# A minibinder for an Spx/MgsR family regulator

The target was an Spx/MgsR family transcriptional regulator from Gammaproteobacteria, or possibly one domain of it.

Target sequence: MIKLYGIKNCDTVRKARKWLEQKGIEHTFTDYRDEPLSKSELNGWYDAVGDKLLNKRSTTWKQLSDAERSADSKDAIVGLLAQHPTLIKRPVLVKADTVHVGFSDKDYQQFF

Starting binder, a 70-residue minibinder: NEIIRFILEHLIPIQRILSRILDIYKRRRDRARAHHNHKAAAVLQRIIDILETLQDEIDEIIVQLEDLLA

Co-folded model of the target and the binder:
């Protein structure tokens, strides 16, 4: 089962959903503002992709305190992601054992 | 909440236009890279980075406005 996570009205999420639909690829979509992610899920994703999971382009990132932006442990980063969903790089594609963040046509063509 | 809906109604088309502009610049950058024009590709990548930052900001404004309506 292909699982896609993100925030529904964000541009890269819209593009990823459209790409999967146009290719006829069956998938589920979870908006993680509606169904908050567990720390267990976030820990697993961080283990798979590391710092790529953190969206430093986010306005939320720019508004964090200096102490929060200095976080460099897994637990601290996962805590920030749980508190601030827009910090999670979107979309997140989960295919079997693979976790991928972001969307490009090139990347998705390689996975399917 | 009428003002918030009005703002959202106008932001979503802007998000879509920016998405199309980004696609155009990404295709131009990829073409420049394929032709080994690395100077043009670097300029295009800087523009793409600026536009992607703007896209993230618009996305977050939309998210915040939707939360105010809920």
């Amino acid at each position: 089962m292909i699982k896609l996570y993100g925030i529904k009205n964000c541009d890269t999420v819209r593009k990823a959903r459209k790409w999967l639909e146009q290719k006829g690829i069956e998938h589920t979509f979870t908006d993680y503002r509606d169904e908050p992610l567990s720390k267990s899920e976030l820990n697993g994703w961080y283990d798979a992709v590391g710092d790529k999971l953190l969206n430093k382009r986010s306005t939320t990132w720019k508004q964090l305190s200096d102490a929060e932006r200095s976080a460099d442990s897994k637990d601290a980063i996962v805590g920030l992601l749980a508190q601030h969903p827009t910090l999670i790089k979107r979309p997140v594609l989960v295919k079997a054992d693979t976790v991928h963040v972001g969307f490009s046509d090139k990347d998705y063509q390689q996975f399917f | 909440n009428e003002i918030i809906r009005f703002i959202l109604e106008h932001l979503i088309p802007i998000q879509r236009i920016l998405s199309r502009i980004l696609d155009i610049y990404k295709r131009r950058r990829d073409r420049a890279r394929a032709h080994h024009n690395h100077k043009a590709a670097a300029v295009l990548q800087r523009i793409i980075d600026i536009l992607e930052t703007l896209q993230d900001e618009i996305d977050e404004i939309i998210v915040q406005l939707e939360d105010l309506l809920a």

The site on the target combined loop residues I7, N9, C10, R33, N55, R57, S58 and R90 with helical residues D11, T12, R14, K15, T59, T60, K62 and T86, making a polar surface rich in positive charge. The binder's first helix lay against the target's N9 to K15 stretch, while its second presented a row of acidic side chains to the target's R57, R90, K62 and R33.

All structures and changes in binding described here came from a computational model that judged predicted interfaces, and none was measured.

## Around the target's C10 and R90

The first mutant carried D56E and D59F in the binder's second helix, and its predicted recognition of the target was greatly improved over the starting design. The longer E56 kept the aspartate's salt bridge to target R90 and packing on target R57, and also reached the target's N55, with a hydrogen bond, and S58. F59 gave up polar bonds to target R90 and the D11 backbone, and lay across the target's I7, N9, C10 and R90. Binder Q55 lost its packing on target D11. Added reach and a broad nonpolar ring plausibly both helped, though their effects were not separated. This became the best design so far.

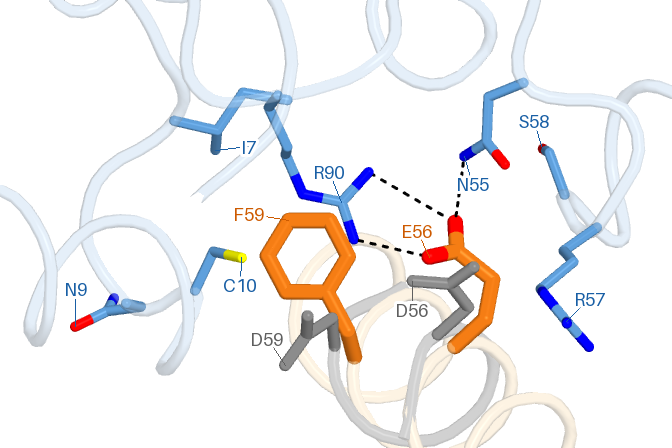
Binder edits D59F and D56E beside target I7, N9, C10, N55, R57, S58 and R90, with old side chains gray, new ones orange and target residues blue. Throughout, dashed lines are the polar contacts of just the one model drawn; the discussion ignores those that don't recur across predictions.

For D23W, T53D and F59Q together, the takeaway was that predicted binding deteriorated sharply. No reliable complex emerged, so the new contacts were unknown. The edits removed binder D23's salt bridge to target K15, the threonine that hydrogen-bonded to target R57, and the ring at 59. Losing the ring was a plausible cause, but only one of several. The mutant was dropped.

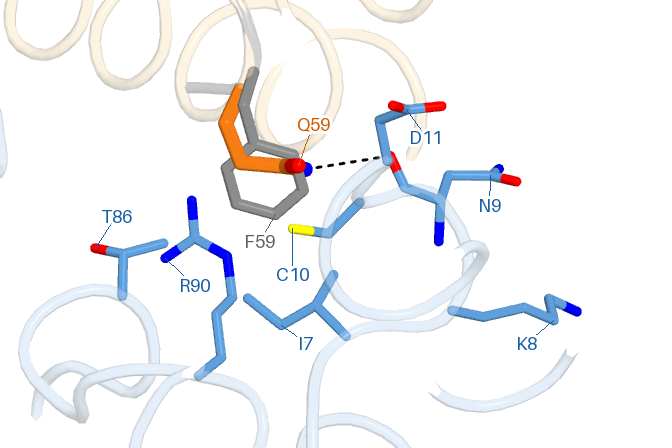
Binder edit F59Q with the target's I7 to D11 stretch, T86 and R90.

## The target's N9, T12 and R57

With Q15Y, E52A and E66Q, the binder was predicted to hold the target far more loosely than the best design so far, and the edits were discarded. Binder Y15 still packed on target D11, but hydrogen-bonded to that residue's backbone, where glutamine had bonded to N9's. A52 still touched target R57 without the salt bridge, and Q66 lost the glutamate's bonds to target N9 and R33. In the first helix, R16 and S19 also lost contacts with target R14 and K15, respectively, suggesting damage spread across the site.

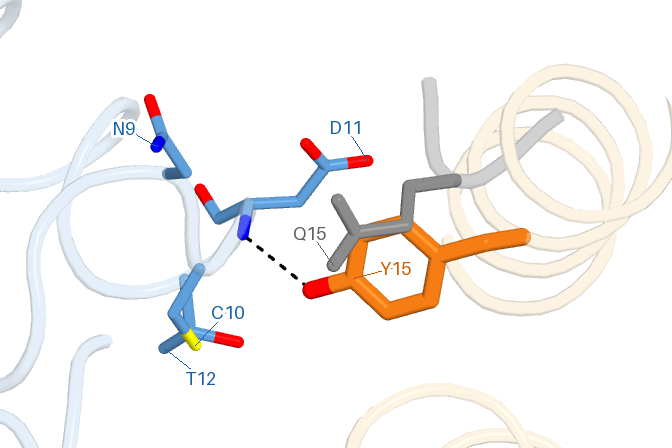
Binder edit Q15Y with target N9, C10, D11 and T12.

Upon I17R, Q45E, T53D and Q55R, the modelled complex formed more readily. Binder D53 replaced a hydrogen bond to target R57 with a salt bridge, and R55 hydrogen-bonded to target T12, which glutamine had only grazed. Positions 17 and 45 stayed out of contact. The new bonds may have outweighed the loss of binder S19's hydrogen bond to target K15 and of the salt bridges from binder E52 and E66. All four edits were carried forward, which suggested that T53D alone had not caused the earlier collapse.

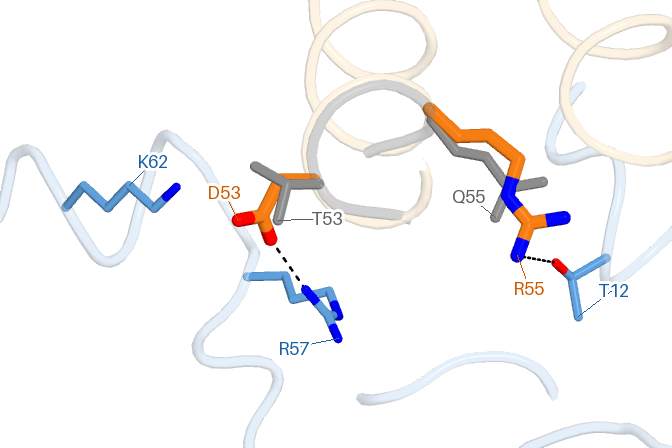
Binder edits T53D and Q55R with target T12, R57 and K62.

## The target's N55 to S58 loop

The combination of E52K, E56Q and I62H seemed to hurt predicted binding badly and was not kept. The model could not place this mutant with confidence. Binder E52 had rested on target R57, E56 had paired with target R90, and I62 had only brushed target N9. Reversing one negative charge and neutralizing another probably suited this arginine-rich surface poorly.

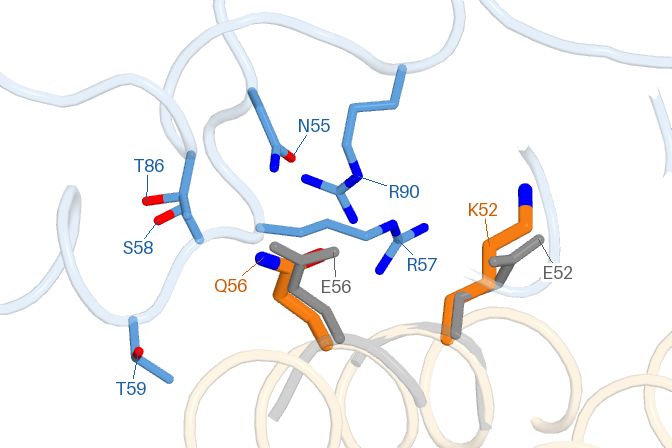
Binder edits E56Q and E52K, overlaid on the earlier design's pose, with target N55, R57, S58 and R90.

In the R55S and E56S mutant, predicted recognition was much poorer than in the best design so far. Binder S55 no longer reached target T12. S56 packed on target R57 and hydrogen-bonded to its backbone, but lost the target's N55, S58 and R90. Binder Q15 also let go of target N9 and D11, although binder S19 and E66 regained their bonds. Serine was presumably too short to replace these long, charged side chains, and the pair was rejected.

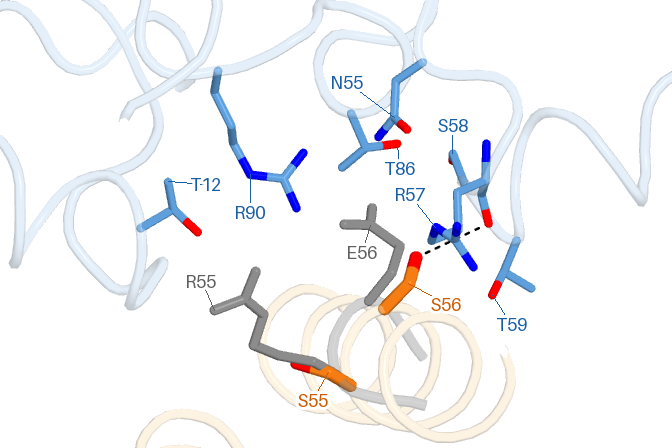
Binder edits E56S and R55S with target T12, N55, R57, S58 and R90.

## The edge by target R57 and the binder's other faces

The result for R33E, L44N, E52L and L68I was that predicted binding held steady, and the best design so far stood. Binder positions 33, 44 and 68 made no lasting contact before or after. L52 packed against target R57 as the glutamate had, suggesting that position 52 needed no charge with binder D53 paired to that arginine.

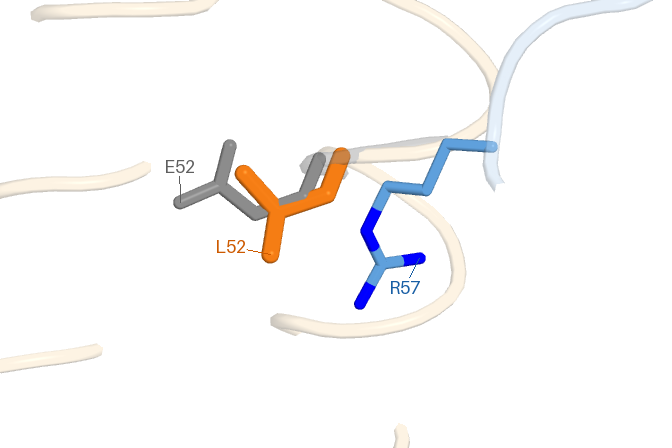
Binder edit E52L with target R57.

With I3M, I50R and I58V, the binder was predicted to grip the target more tightly. Position 3 lay in the first helix and the others in the second, and none touched the target consistently in either form. The contacts therefore did not explain the gain. All three edits were carried forward.

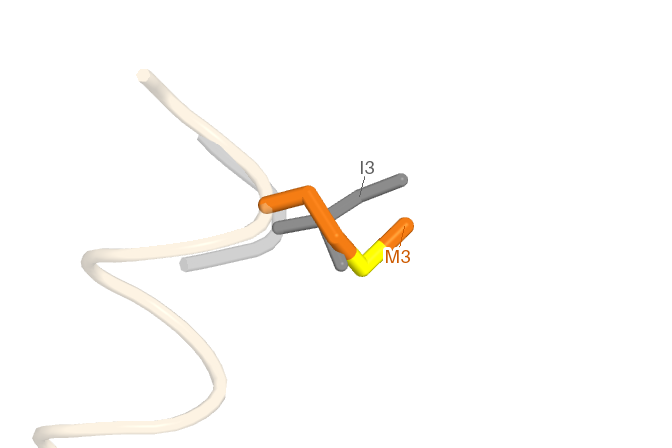
Binder edit I3M, with no target residue near enough to draw.

## The target's I7 to R14 stretch and R33

Upon R16G, F59H, I62V and V63K, the complex was predicted to form far less readily, with no dependable arrangement of the chains. Binder R16 had formed a salt bridge with target D11, despite lying near the like-charged target R14, and glycine removed that side chain while probably loosening the helix. Histidine put a smaller, more polar ring at 59, and lysine brought positive charge where V63 had packed on target R33. I62 had made only glancing contact. Several edits could thus have done harm, and none was retained.

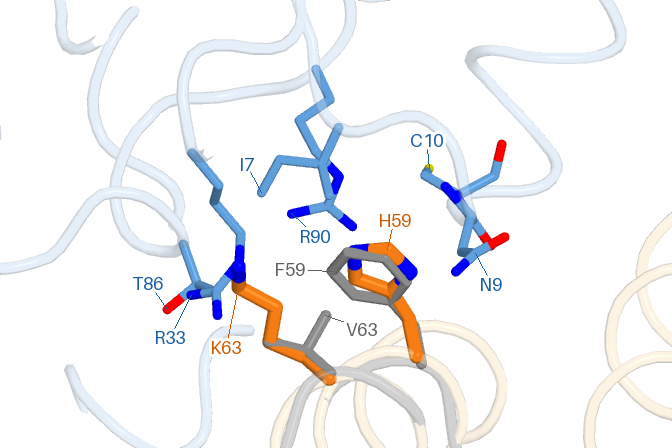
Binder edits F59H and V63K, overlaid on the earlier design's pose, with target I7, N9, C10, R33 and R90.

The set E52Y, F59Y and D67E appeared to weaken predicted binding and was set aside. Binder Y52 kept the packing on target R57. Y59 held on to the target's I7, C10 and R90 but lost N9, and E67 only skimmed target R33, where aspartate had made a salt bridge. Binder V63 gained packing on target I7 and T86. The extra hydroxyl at 59 or the extra length at 67 may have upset a close fit.

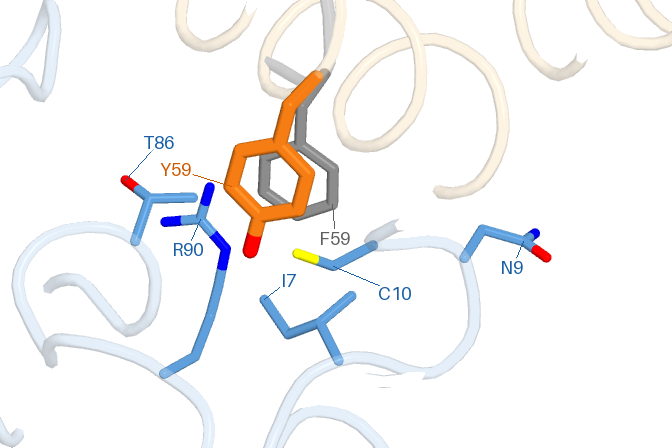
Binder edit F59Y with target I7, N9, C10, T86 and R90.

In the E9R and I24R mutant, predicted recognition was about equal to that of the best design so far, which remained in place. Neither first-helix position engaged the target before or after. Added positive charge was apparently tolerated away from the interface.

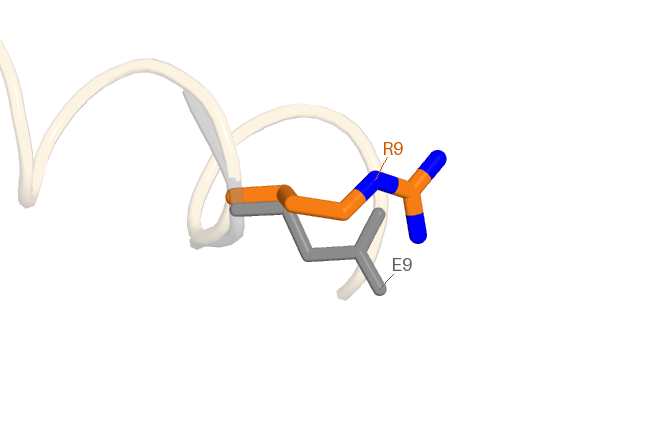
Binder edit E9R, with no target residue near enough to draw.

## The target's S58 to K62 stretch and its flanks

For E60Q, E66T and D67E, predicted binding fell steeply, and the edits were dropped. The model found no convincing complex. Binder E60 had hydrogen-bonded to the target's S58 and T59, including the T59 backbone, and packed on target T86. A carboxylate accepts bonds from hydroxyls and backbone amides especially well, so neutral glutamine may have been a poor substitute. However, binder E66's bond to target N9 and D67's salt bridge to target R33 were also at stake.

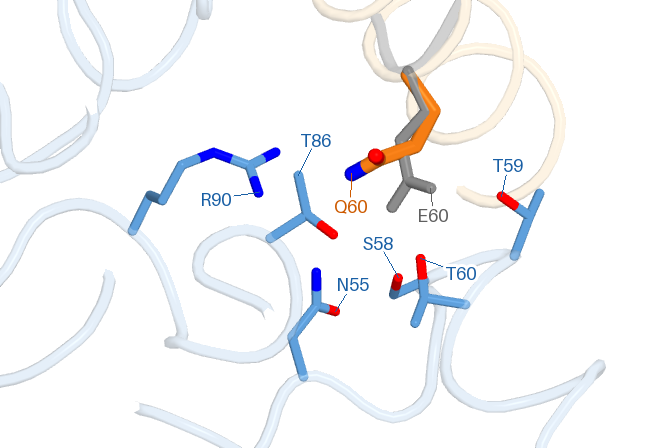
Binder edit E60Q, overlaid on the earlier design's pose, with target S58, T59, T60 and T86.

With E56I, E57A and E66K, the binder was expected to hold the target much more weakly, and this mutant was also discarded. Its placement was too uncertain to show contacts. Isoleucine could supply neither binder E56's salt bridge to target R90 nor its hydrogen bond to target N55. Lysine reversed the charge at 66, near target N9 and R33. Binder E57, only lightly touching target T59 and K62, seemed the least likely source of the loss.

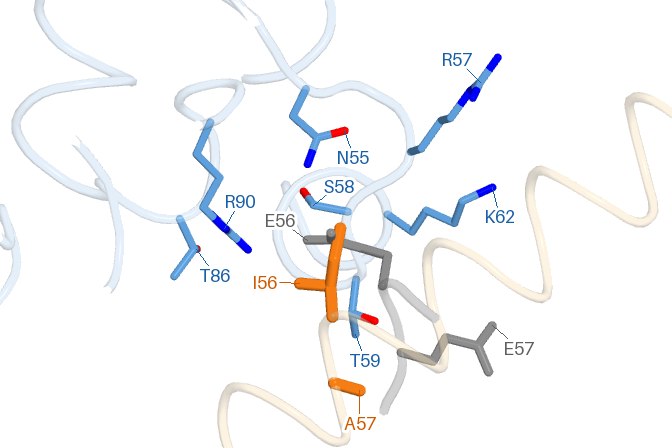
Binder edits E56I and E57A with target N55, R57, T59, K62 and R90.

Upon D23P, E52Q and E60K, the modelled complex formed far less readily and had no trustworthy geometry. Proline removed binder D23's salt bridge to target K15 and probably strained the first helix. Lysine at 60 could not accept the hydrogen bonds that target S58 and T59 had offered. E52Q, beside target R57, was chemically the mildest change. None was kept.

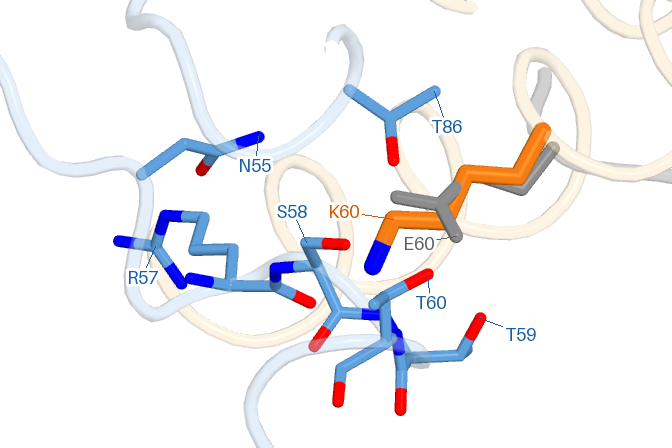
Binder edit E60K, overlaid on the earlier design's pose, with target S58, T59, T60 and T86.

Pairing F59Q with E60Y appeared to cost a great deal of predicted binding. Binder Q59 touched target C10 and R90 and hydrogen-bonded to the target's N9 backbone, but lost target I7. Y60 packed on target T59 and Q63 and bonded to the latter, abandoning the glutamate's bonds to target S58 and T59. In the first helix, I12 and S19 gained packing while Q15 lost its bond to target N9. The new contacts apparently could not replace the old ring and carboxylate, and the pair was rejected.

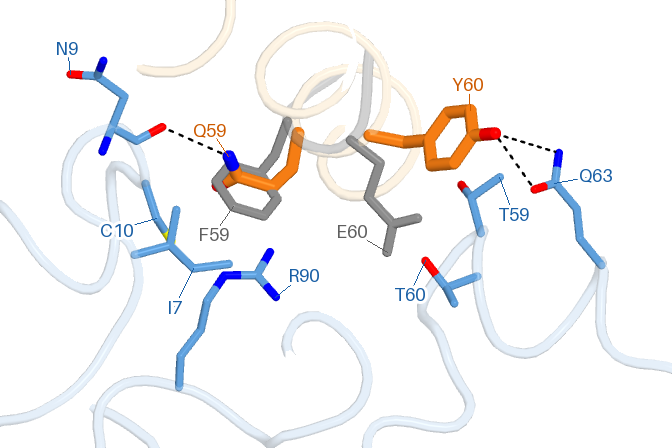
Binder edits F59Q and E60Y with target I7, N9, C10, T59, Q63 and R90.

## The binder's periphery and the target's T59

In the L22I and V43F mutant, predicted recognition matched that of the best design so far, which was retained. These positions, one in each helix, stayed clear of the target. Binder E52 regained its salt bridge to target R57 without evident benefit, again suggesting that its charge was optional.

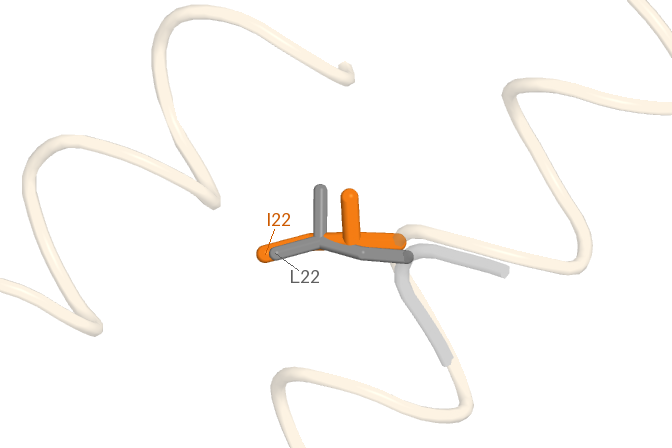
Binder edit L22I, with no target residue near enough to draw.

For H35R and E57V, predicted binding was essentially unchanged, so neither edit was adopted. Binder position 35 remained out of contact. V57 grazed target T59, where glutamate had grazed both T59 and K62, and binder I62 gained packing on target N9. This acidic side chain had apparently contributed little.

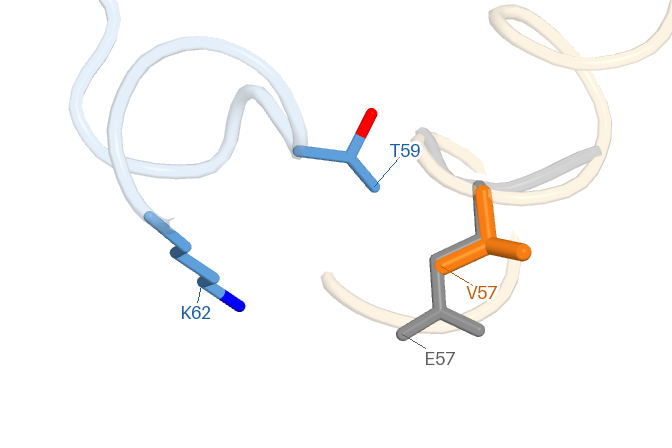
Binder edit E57V with target T59 and K62.

With E52R, F59Y and E60N, the binder was predicted to bind far more loosely, and the model settled on no credible complex. Arginine at 52 would have faced the like-charged target R57, and tyrosine added a hydroxyl to the ring over target I7 and C10. Asparagine at 60 lacked the glutamate's reach and charge, probably compromising the bonds to target S58 and T59. The mutant was dropped.

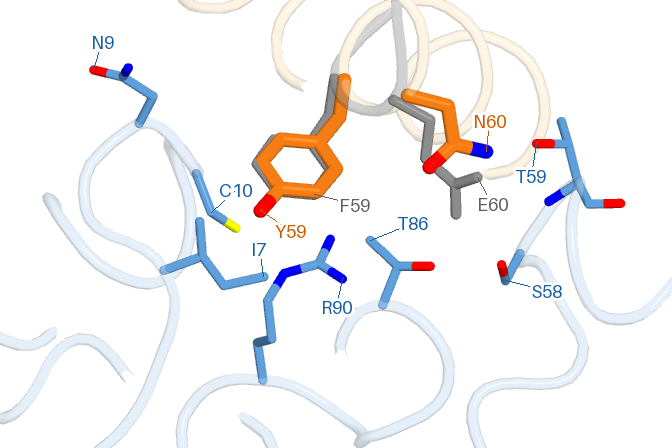
Binder edits F59Y and E60N, overlaid on the earlier design's pose, with target I7, N9, C10, S58, T59 and R90.

## The whole interface

The best design overall combined D56E and D59F with I17R, Q45E, T53D and Q55R, followed by I3M, I50R and I58V. Its interface was modelled with confidence, and its predicted binding was far better than at the start.

Final binder: NEMIRFILEHLIPIQRRLSRILDIYKRRRDRARAHHNHKAAAVLERIIDRLEDLREEVFEIIVQLEDLLA

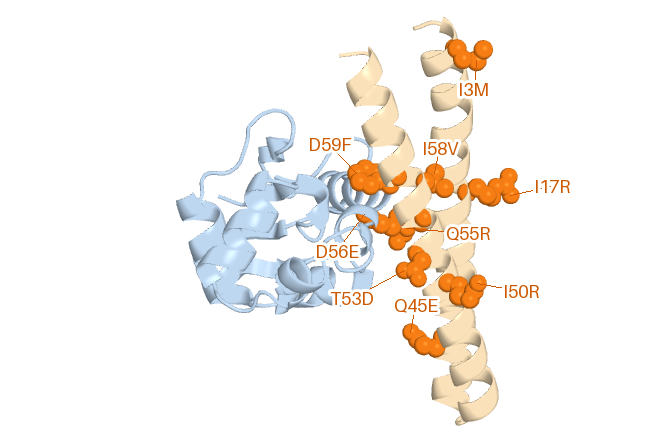
The final complex, with the target pale blue, the binder pale orange and side chains that differ from the start as orange spheres.

The predictions favored a nonpolar aromatic ring amid acidic side chains on the binder's second helix. F59 covered the target's I7, N9, C10 and R90, E56 reached target N55 and R90, and E60 accepted hydrogen bonds from target S58 and T59. Every mutant that replaced one of these three fared worse, although each carried other edits too.

Around that center, the favored design placed binder D49 and D53 against target R57, E66 against target N9, and V63 and D67 against target R33. On its first helix, Q15, R16 and S19 met target D11, and D23 paired with target K15. Binder R55 arrived with a gain, but its bond to target T12 did not persist in the final model. Binder positions 52 and 57 tolerated leucine and valine, respectively, as most edits away from the interface were tolerated.

The predictions argued against shortening or neutralizing binder E56 and E60, making position 59 more polar, placing positive charge at 52, 60, 63 or 66, and putting glycine or proline in the contacting part of the first helix.